# Shaping a nanobody against Sphingomonas acylphosphatase

The target is acylphosphatase from Sphingomonas: MAAHRIIVTGKVQGVGYRNWTVTRARVLGITGYVRNSGKSVEVVVSGDDAEVEKMIQLLHEGPALARVDNVEIHAANDARLKGFTKRLGA

The starting nanobody, numbered sequentially along its chain, is: EVQLVESGGGLVQAGGSLRLFCAASGFIFRFYPMAWLRQAPGKRREWVALIFLLGDTEYAKSVKDRFTISRDNAKNTVSLQMNSLKPEDTAIYFCAKLANSGPGSVSSWGQGTQVTVSS

The predicted pose of the binder on its target:
């Protein structure tokens, strides 16, 4: 299973995006993490292809208070991620 | 580098059919919503059809039930099957990558392919 790094820009900090992401990833069985990164949100996901595609579609939408302007998705190294956690921002 | 290359345009008589293709590269295709837009002479560019990551679709009212958008994630292609064509469908058609799930969120589009429908 490949990992993906996702950068979400817009009105995405201070709107519950990270907690919402953790909840949705755990329901889908996605491993990885979410953190603030500058003014953006960085999400790293790994899991079954079908569940990762569902997660990424959710990230395009975001929670009700967010305004998602762009979602940029890159391949990431397989870090053998365990669980899904909120991490400190960079 | 994002690249979107449209093909399949041409001249067709009213009532006819045409299938457009879009080859995508430079991004992880299966993770982005995709769309077709069109621009008729002297008119603003308008959205035509939208396809989400999981295959759900939306259509502009003017083309609903006549056009079908589809995607092939293995080949990185988007297609638009256009049936029951009308002279009003004459336009340059553009394949588009969306930045988010909304039809107004185009982040990239191609050079377009001309569709001309004669009466």
């Amino acid at each position: 299973m490949a990992a993906h790094r996702i950068i979400v820009t817009g009105k995405v900090q201070g709107v519950g995006y990270r907690n919402w992401t953790v909840t949705r990833a755990r329901v889908l069985g996605i491993t990885g993490y979410v953190r603030n990164s500058g003014k953006s949100v960085e999400v790293v996901v790994s899991g079954d292809d079908a569940e990762v595609e569902k997660m990424i579609q959710l990230l395009h939408e975001g929670p009700a208070l967010a305004r998602v302007d762009n979602v940029e998705i890159h391949a990431a190294n397989d870090a053998r991620l365990k669980g899904f956690t909120k991490r400190l921002g960079a | 580098e994002v690249q979107l290359v449209e093909s399949g345009g041409g001249l067709v008589q009213a009532g006819g059919s045409l299938r457009l293709f879009c080859a995508a590269s430079g991004f992880i295709f299966r993770f982005y919503p995709m769309a077709w837009l069109r621009q008729a002479p002297g008119k603003r560019r308008e959205w035509v059809a939208l396809i989400f990551l999981l295959g759900d679709t939306e259509y502009a009212k003017s083309v609903k039930d006549r056009f079908t958008i589809s995607r092939d994630n293995a080949k990185n292609t988007v297609s638009l099957q256009m049936n029951s064509l009308k002279p009003e469908d004459t336009a340059i058609y553009f394949c588009a990558k969306l930045a988010n799930s909304g039809p107004g969120s185009v982040s990239s589009w191609g050079q377009g392919t001309q569709v001309t429908v004669s009466s």

All structures and binding outcomes here are computed predictions, and none has been measured in the laboratory.

## The binder's three loops

What happens with valine in place of the binder's Phe31 and leucine in place of its Tyr32?

The pair is predicted to diminish binding, so the starting design remains the baseline, the best design so far. Two aromatic rings in CDR1 give way to smaller aliphatic groups. Neither design can be placed reliably on the target, so contacts cannot explain the difference.

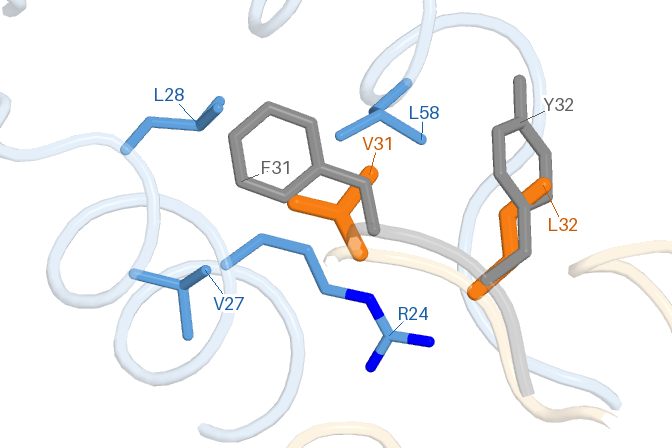
Valine in place of Phe31 and leucine in place of Tyr32, with the old binder overlaid on the new pose, show old side chains in gray, new ones in orange and target Arg24, Val27, Leu28 and Leu58 in blue. Throughout, dashed lines are the polar contacts of just the one model drawn; a bond that most other predictions lack is treated as absent in the text.

How does the binder fare with threonine in place of Ile28, phenylalanine in place of Leu54 and leucine in place of Ser101?

This step is also predicted to diminish binding and is dropped. CDR1 becomes more polar while CDR2 and CDR3 gain hydrophobic bulk, but the binder's position stays uncertain and no single mutation can be blamed.

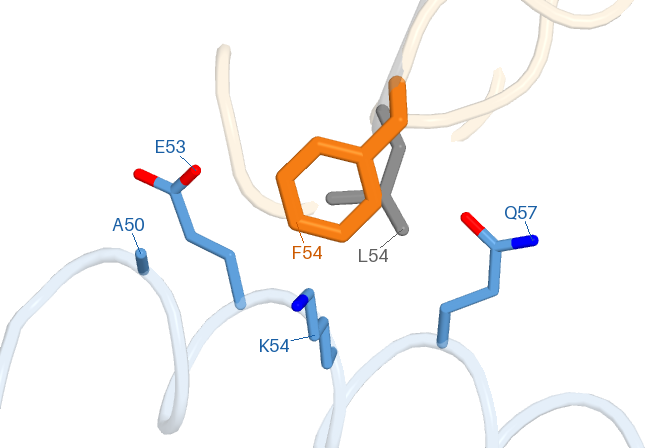
Phenylalanine in place of Leu54 is shown with target Ala50, Glu53, Lys54 and Gln57.

What does tyrosine in place of Pro33 do?

It is predicted to diminish binding, and proline stays. The mutation frees the CDR1 backbone from proline's ring and adds a large aromatic side chain, but there is still no dependable interface from which to read a cause.

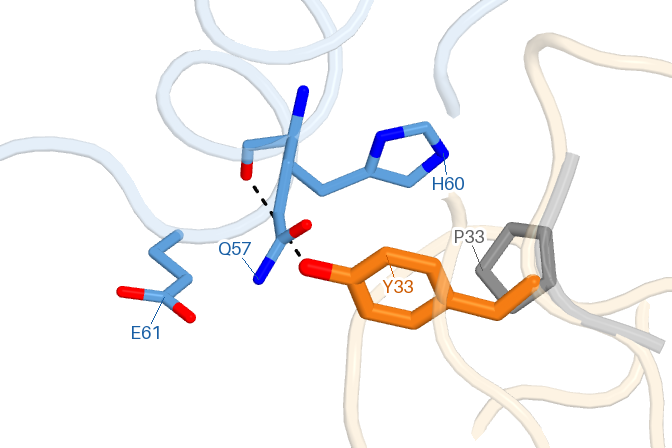
Tyrosine in place of Pro33 appears with target Gln57, His60 and Glu61.

What about proline in place of Phe31, valine in place of Tyr32 and asparagine in place of Phe52?

Together they are predicted to diminish binding, leaving the baseline unchanged. Three aromatic rings disappear from CDR1 and CDR2. As in the first step, losing hydrophobic surface may matter, though neither design docks clearly enough to tell.

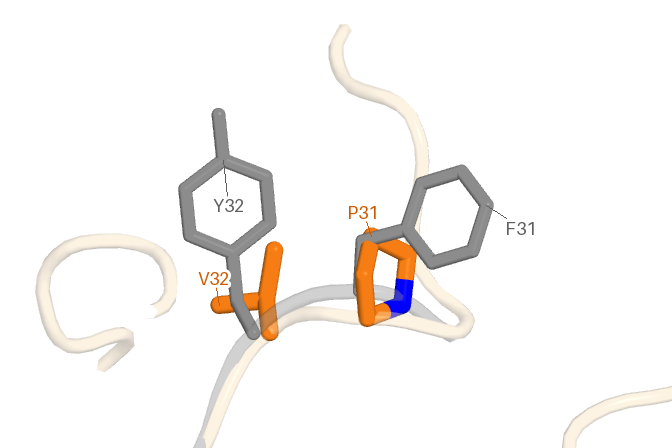
Proline in place of Phe31 and valine in place of Tyr32 are shown with the old binder overlaid on the new pose.

## Around CDR3

What follows from glycine in place of Ala99, serine in place of Asn100 and asparagine in place of Gly104?

These mutations are predicted to boost binding, and all three enter the baseline. The binder now takes a defined position. The backbone of its Gly99 hydrogen bonds to target His60 and to the backbone of target Val71, while its Ser100 rests against target Val68 and hydrogen bonds to that residue's backbone. Binder Asn104 makes no lasting contact. Small residues may let CDR3 approach this target strand closely, although the credit cannot be divided among the three.

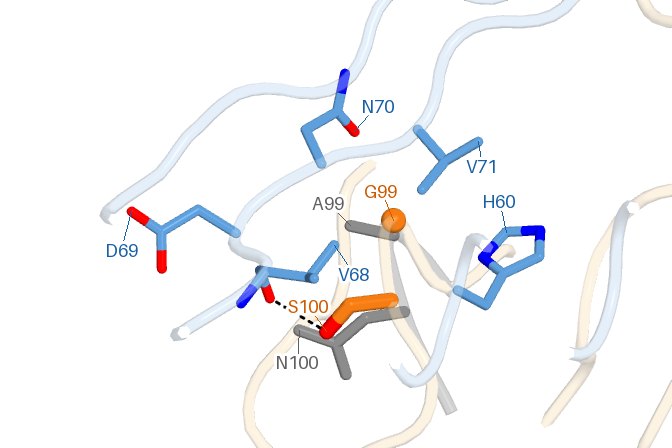
Glycine in place of Ala99 and serine in place of Asn100 are drawn with target His60, Val68, Asp69, Asn70 and Val71.

What is the effect of arginine in place of Pro103?

The mutation is predicted to boost binding and is kept. Neither side chain holds a steady contact with the target, so the reason is unclear. Binder Leu53, in CDR2, does gain contact with target His60, which suggests that the loops may settle differently.

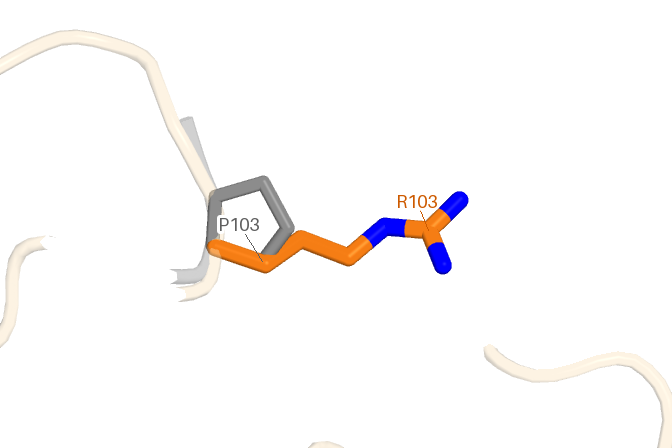
Arginine in place of Pro103 is shown with no target residue near enough to draw.

How do serine in place of Arg30, serine in place of Gly99 and histidine in place of Ser105 work out?

They are predicted to diminish binding sharply and are discarded. In the baseline, binder Arg30 forms a salt bridge with target Glu53, binder Gly99 bonds to target His60 and Val71, and binder Ser105 grazes target Asp69. The variant has no reliable placement. Losing the charge pair or crowding the strand could each be responsible.

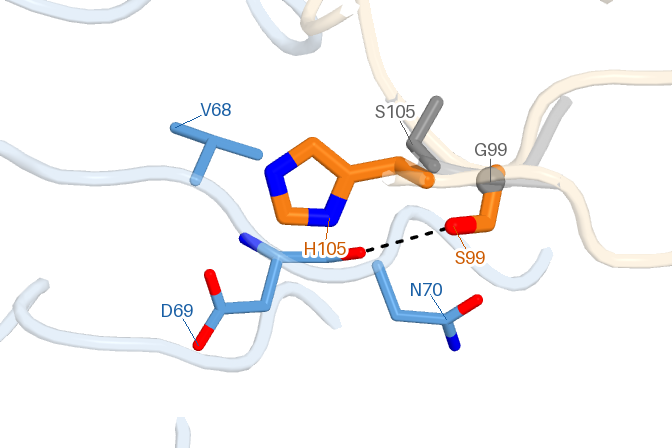
Serine in place of Gly99 and histidine in place of Ser105 appear with target Val68, Asp69 and Asn70.

## The target's helix and neighbouring strands

What happens with tryptophan in place of Phe31?

This is predicted to diminish binding greatly, so phenylalanine stays. Binder Phe31 nestles between the target's helix (Val52, Glu53, Ile56) and strands (His4, Ile73), and its backbone hydrogen bonds to target His60. With tryptophan, the binder's position becomes uncertain. The double ring probably fits this partly hydrophobic pocket less well.

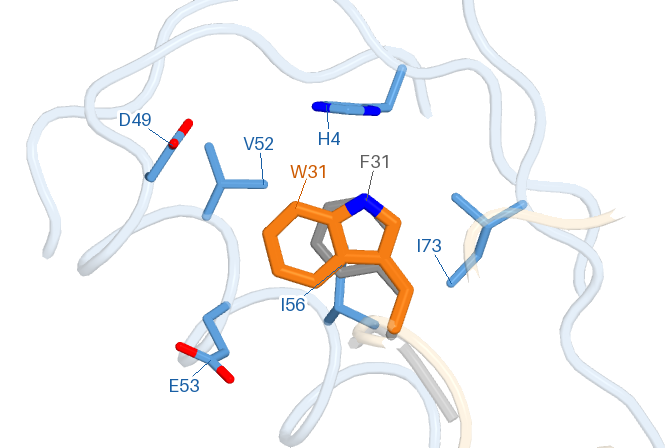
Tryptophan in place of Phe31 is drawn with target His4, Asp49, Val52, Glu53, Ile56 and Ile73.

And with lysine in place of Phe52 and alanine in place of Gly99?

The combination is predicted to boost binding and becomes the baseline. Binder Phe52 only brushes target Gln57, whereas lysine lies against it, and a flexible, charged chain may suit this polar surface better. Alanine, the original residue at 99, keeps the backbone bond to target Val71 and adds contact with target Asn70. Target His60 loses its bond to binder position 99 and its contact with binder Leu53. Either mutation could account for the gain.

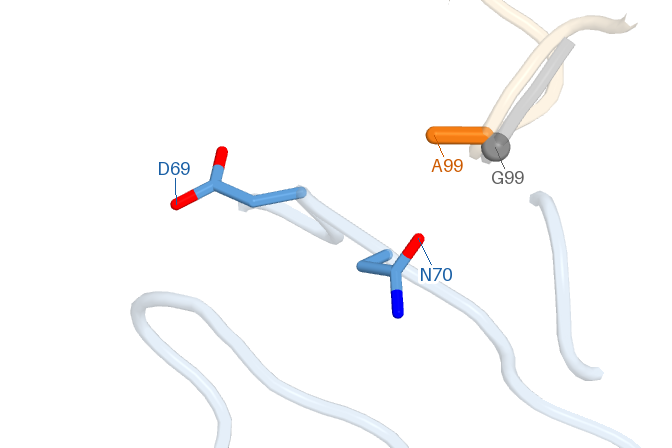
Alanine in place of Gly99 is shown with target Asp69 and Asn70.

How does this baseline respond to tryptophan in place of Phe31?

Again the mutation is predicted to diminish binding steeply, and it is rejected. Phenylalanine has the same pocket contacts as before, and tryptophan again leaves no trustworthy pose. The changes at binder positions 52 and 99 do not appear to make room for it.

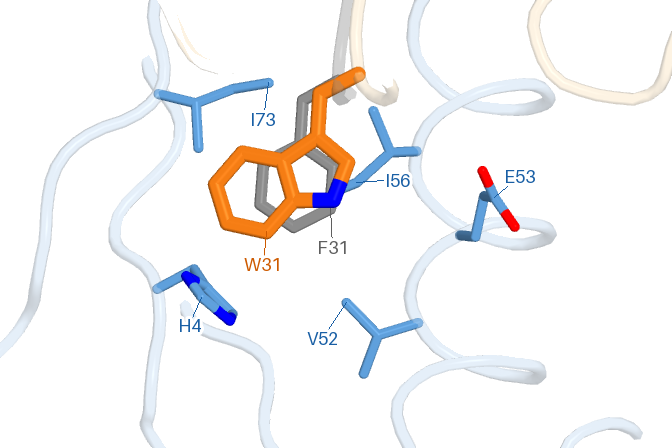
Tryptophan in place of Phe31 appears with target His4, Val52, Glu53, Ile56 and Ile73.

What does glutamine in place of Ser107 bring?

It is predicted to diminish binding, and serine is retained. Serine has no steady partner, while the longer glutamine reaches from CDR3 to hydrogen bond with target Asn70. Around target His60, binder Tyr32 gains a contact and binder Ala99 a backbone hydrogen bond, but binder Ser101 loses its contact. These shifts do not clearly explain the result, and extra hydrogen bonds evidently guarantee nothing.

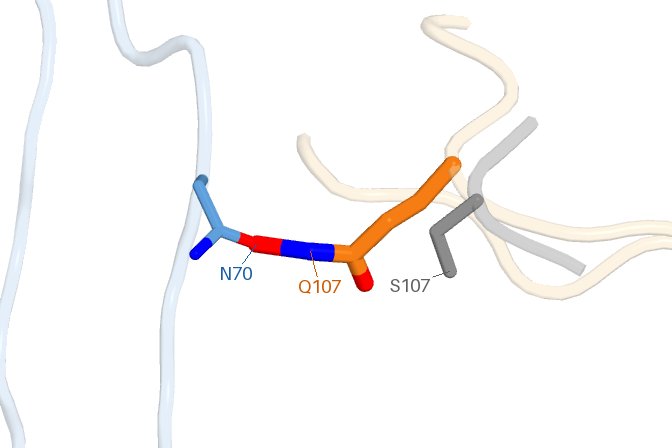
Glutamine in place of Ser107 is drawn with target Asn70.

What about histidine in place of Ser101?

Histidine is predicted to diminish binding and is not carried forward. Serine touches target His60, while the ring also reaches target Gln57 and Glu61, and binder Leu53 regains its contact with that target histidine. The broader contact does not account for the decline, though burying polar groups without good partners could be a cost.

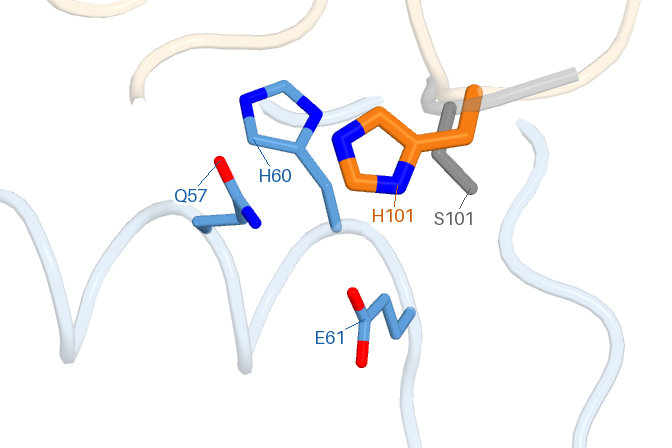
Histidine in place of Ser101 is shown with target Gln57, His60 and Glu61.

## CDR2 along the helix

What comes of histidine in place of Leu53 and glutamine in place of Ser101?

The pair is predicted to diminish binding severely, so the baseline stands. Binder Leu53 lies against target Ile56 and Gln57, with a backbone hydrogen bond to the latter, and binder Ser101 meets target His60. The variant cannot be positioned with confidence. A polar ring may cover the target's isoleucine poorly, but the larger residue at 101 may also contribute.

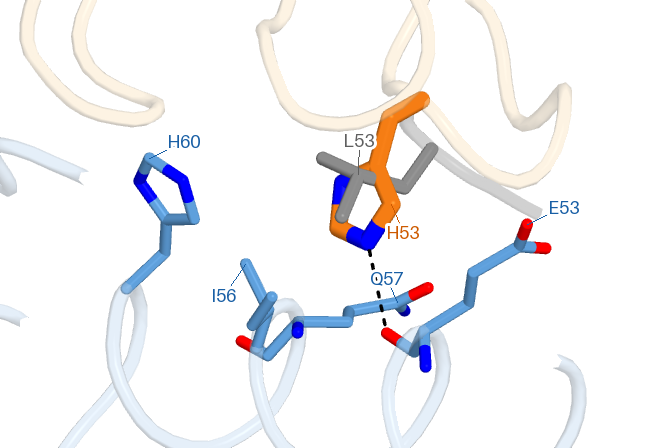
Histidine in place of Leu53 appears with target Glu53, Ile56, Gln57 and His60.

How does the binder fare with serine in place of both Phe31 and Leu53?

This step is predicted to diminish binding by a wide margin and is dropped. Both original side chains cover target Ile56, one from the pocket and one along the helix. Small, polar serines offer little hydrophobic surface, which plausibly explains why the binder no longer settles into a clear position.

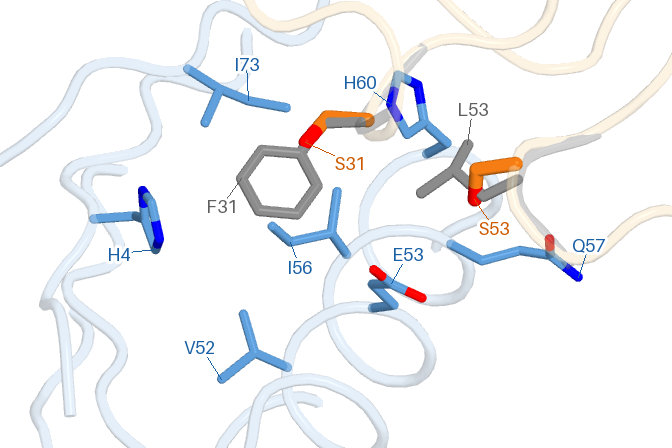
Serines in place of Phe31 and Leu53 are overlaid on the earlier pose, with target His4, Val52, Glu53, Ile56, Gln57, His60 and Ile73.

What happens with lysine in place of Leu54 and glutamine in place of Asp56?

They are predicted to diminish binding sharply, and neither is kept. Binder Leu54 spans target Glu53, Lys54 and Gln57. Lysine keeps the backbone bond to target Gln57 and adds a salt bridge to target Glu53, but loses contact with target Lys54. The new glutamine hydrogen bonds to target Gln57, which aspartate only skims.

Elsewhere, binder Ile28 leaves target Ile73 and His74, and binder Ser101 leaves target His60. The new polar bonds may come at the expense of the overall fit.

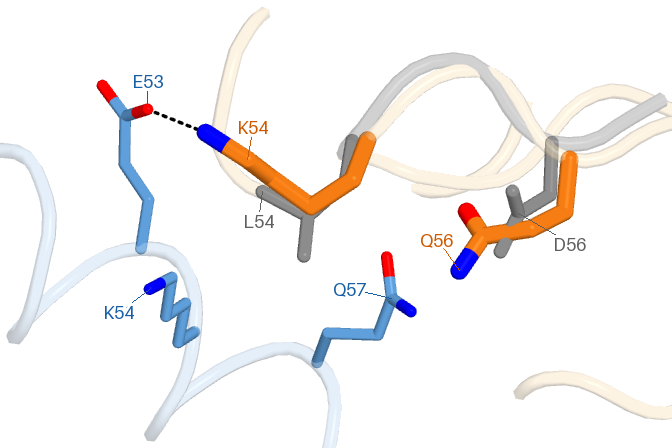
Lysine in place of Leu54 and glutamine in place of Asp56 are drawn with target Glu53, Lys54 and Gln57.

## CDR1 across the helix and pocket

What does tyrosine in place of Pro33 do on the present baseline?

Here it is predicted to boost binding, and it is adopted. Proline contacts only target His60, whereas tyrosine lies against target Gln57 and His60 and hydrogen bonds to target Glu61. Binder Leu53 also gains contact with target Glu53, binder Ser100 meets target Asp69, and binder Ser101 bonds to the backbone of target His60.

The same mutation is unfavorable in the starting design, so its ring and hydroxyl probably help only when the other loops hold them against the helix.

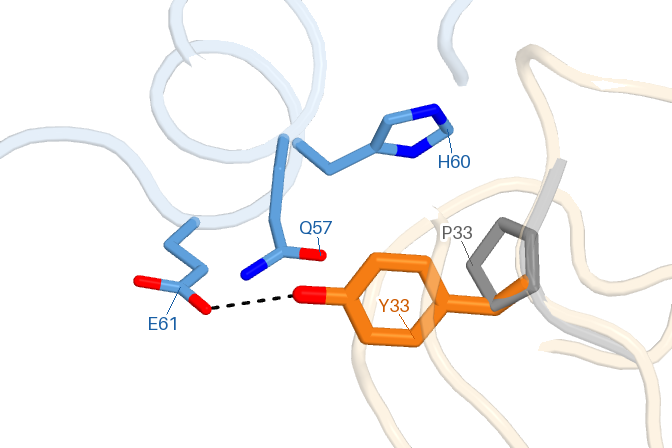
Tyrosine in place of Pro33 is shown with target Gln57, His60 and Glu61.

With Tyr33 present, what is the effect of tryptophan in place of Phe31?

It is predicted to diminish binding greatly, and phenylalanine remains. This time the pose is interpretable. Tryptophan keeps the contacts with target His4, Glu53, Ile56 and Ile73 and the backbone bond to target His60, but misses target Val52. Binder Ile28 also loses target Ile73 and His74. The larger ring may sit less deeply and lift the neighbouring part of CDR1.

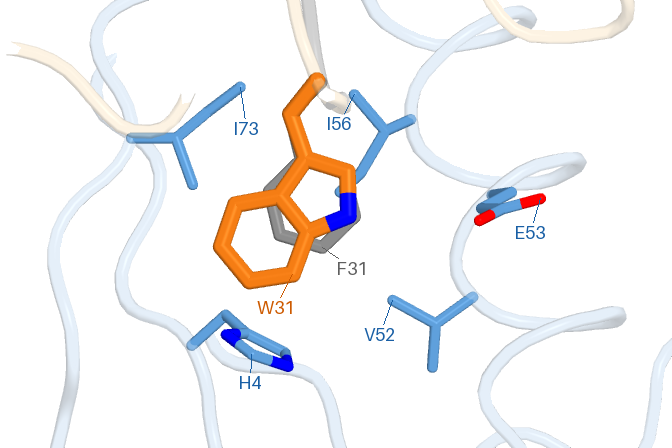
Tryptophan in place of Phe31 is drawn with target His4, Val52, Glu53, Ile56 and Ile73.

## The whole interface

The best design differs from the start by Tyr33, Lys52, Ser100, Arg103 and Asn104. Together these are predicted to boost binding greatly, although confidence in the modelled interface is only moderate.

Its sequence is: EVQLVESGGGLVQAGGSLRLFCAASGFIFRFYYMAWLRQAPGKRREWVALIKLLGDTEYAKSVKDRFTISRDNAKNTVSLQMNSLKPEDTAIYFCAKLASSGRNSVSSWGQGTQVTVSS

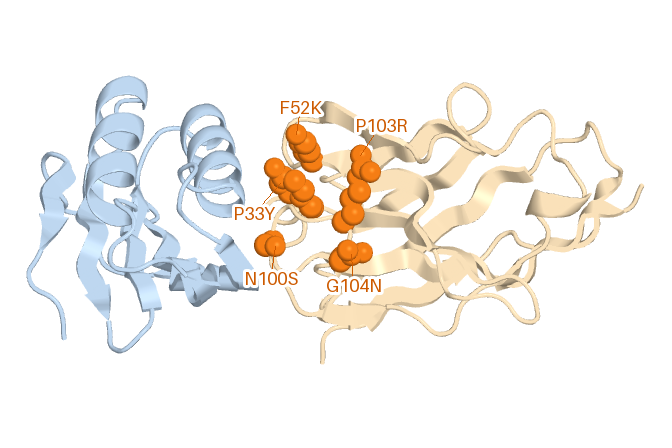
The final complex shows the target in pale blue and the binder in pale orange, with side chains that differ from the start as orange spheres.

What does this target want from a binder?

In CDR1, the predictions favor phenylalanine at 31, seated between the target's helix and strands. Around it, binder Ile28 and Tyr32 cover target Ile73, and the positive binder Arg30 pairs with target Glu53. Once the pose is established, tyrosine at 33 supplies a ring for the helix and a hydrogen bond for target Glu61.

In CDR2, they favor leucines at 53 and 54 along the helix, beside a lysine at 52 that forms a salt bridge with target Glu61 in the final model. In CDR3, they favor small residues at 99 to 101, which hydrogen bond to the target's backbone at Val71, Val68 and His60. Arginine is preferred to proline at 103 despite having no steady contact.

The predictions disfavor tryptophan at 31, histidine at 101 and glutamine at 107. Combinations that remove binder Arg30 or put polar residues at binder positions 31, 53 or 54 also fare badly. Overall, they favor preserving the snug hydrophobic fit and backbone bonds over adding polar contacts that disturb the packing elsewhere.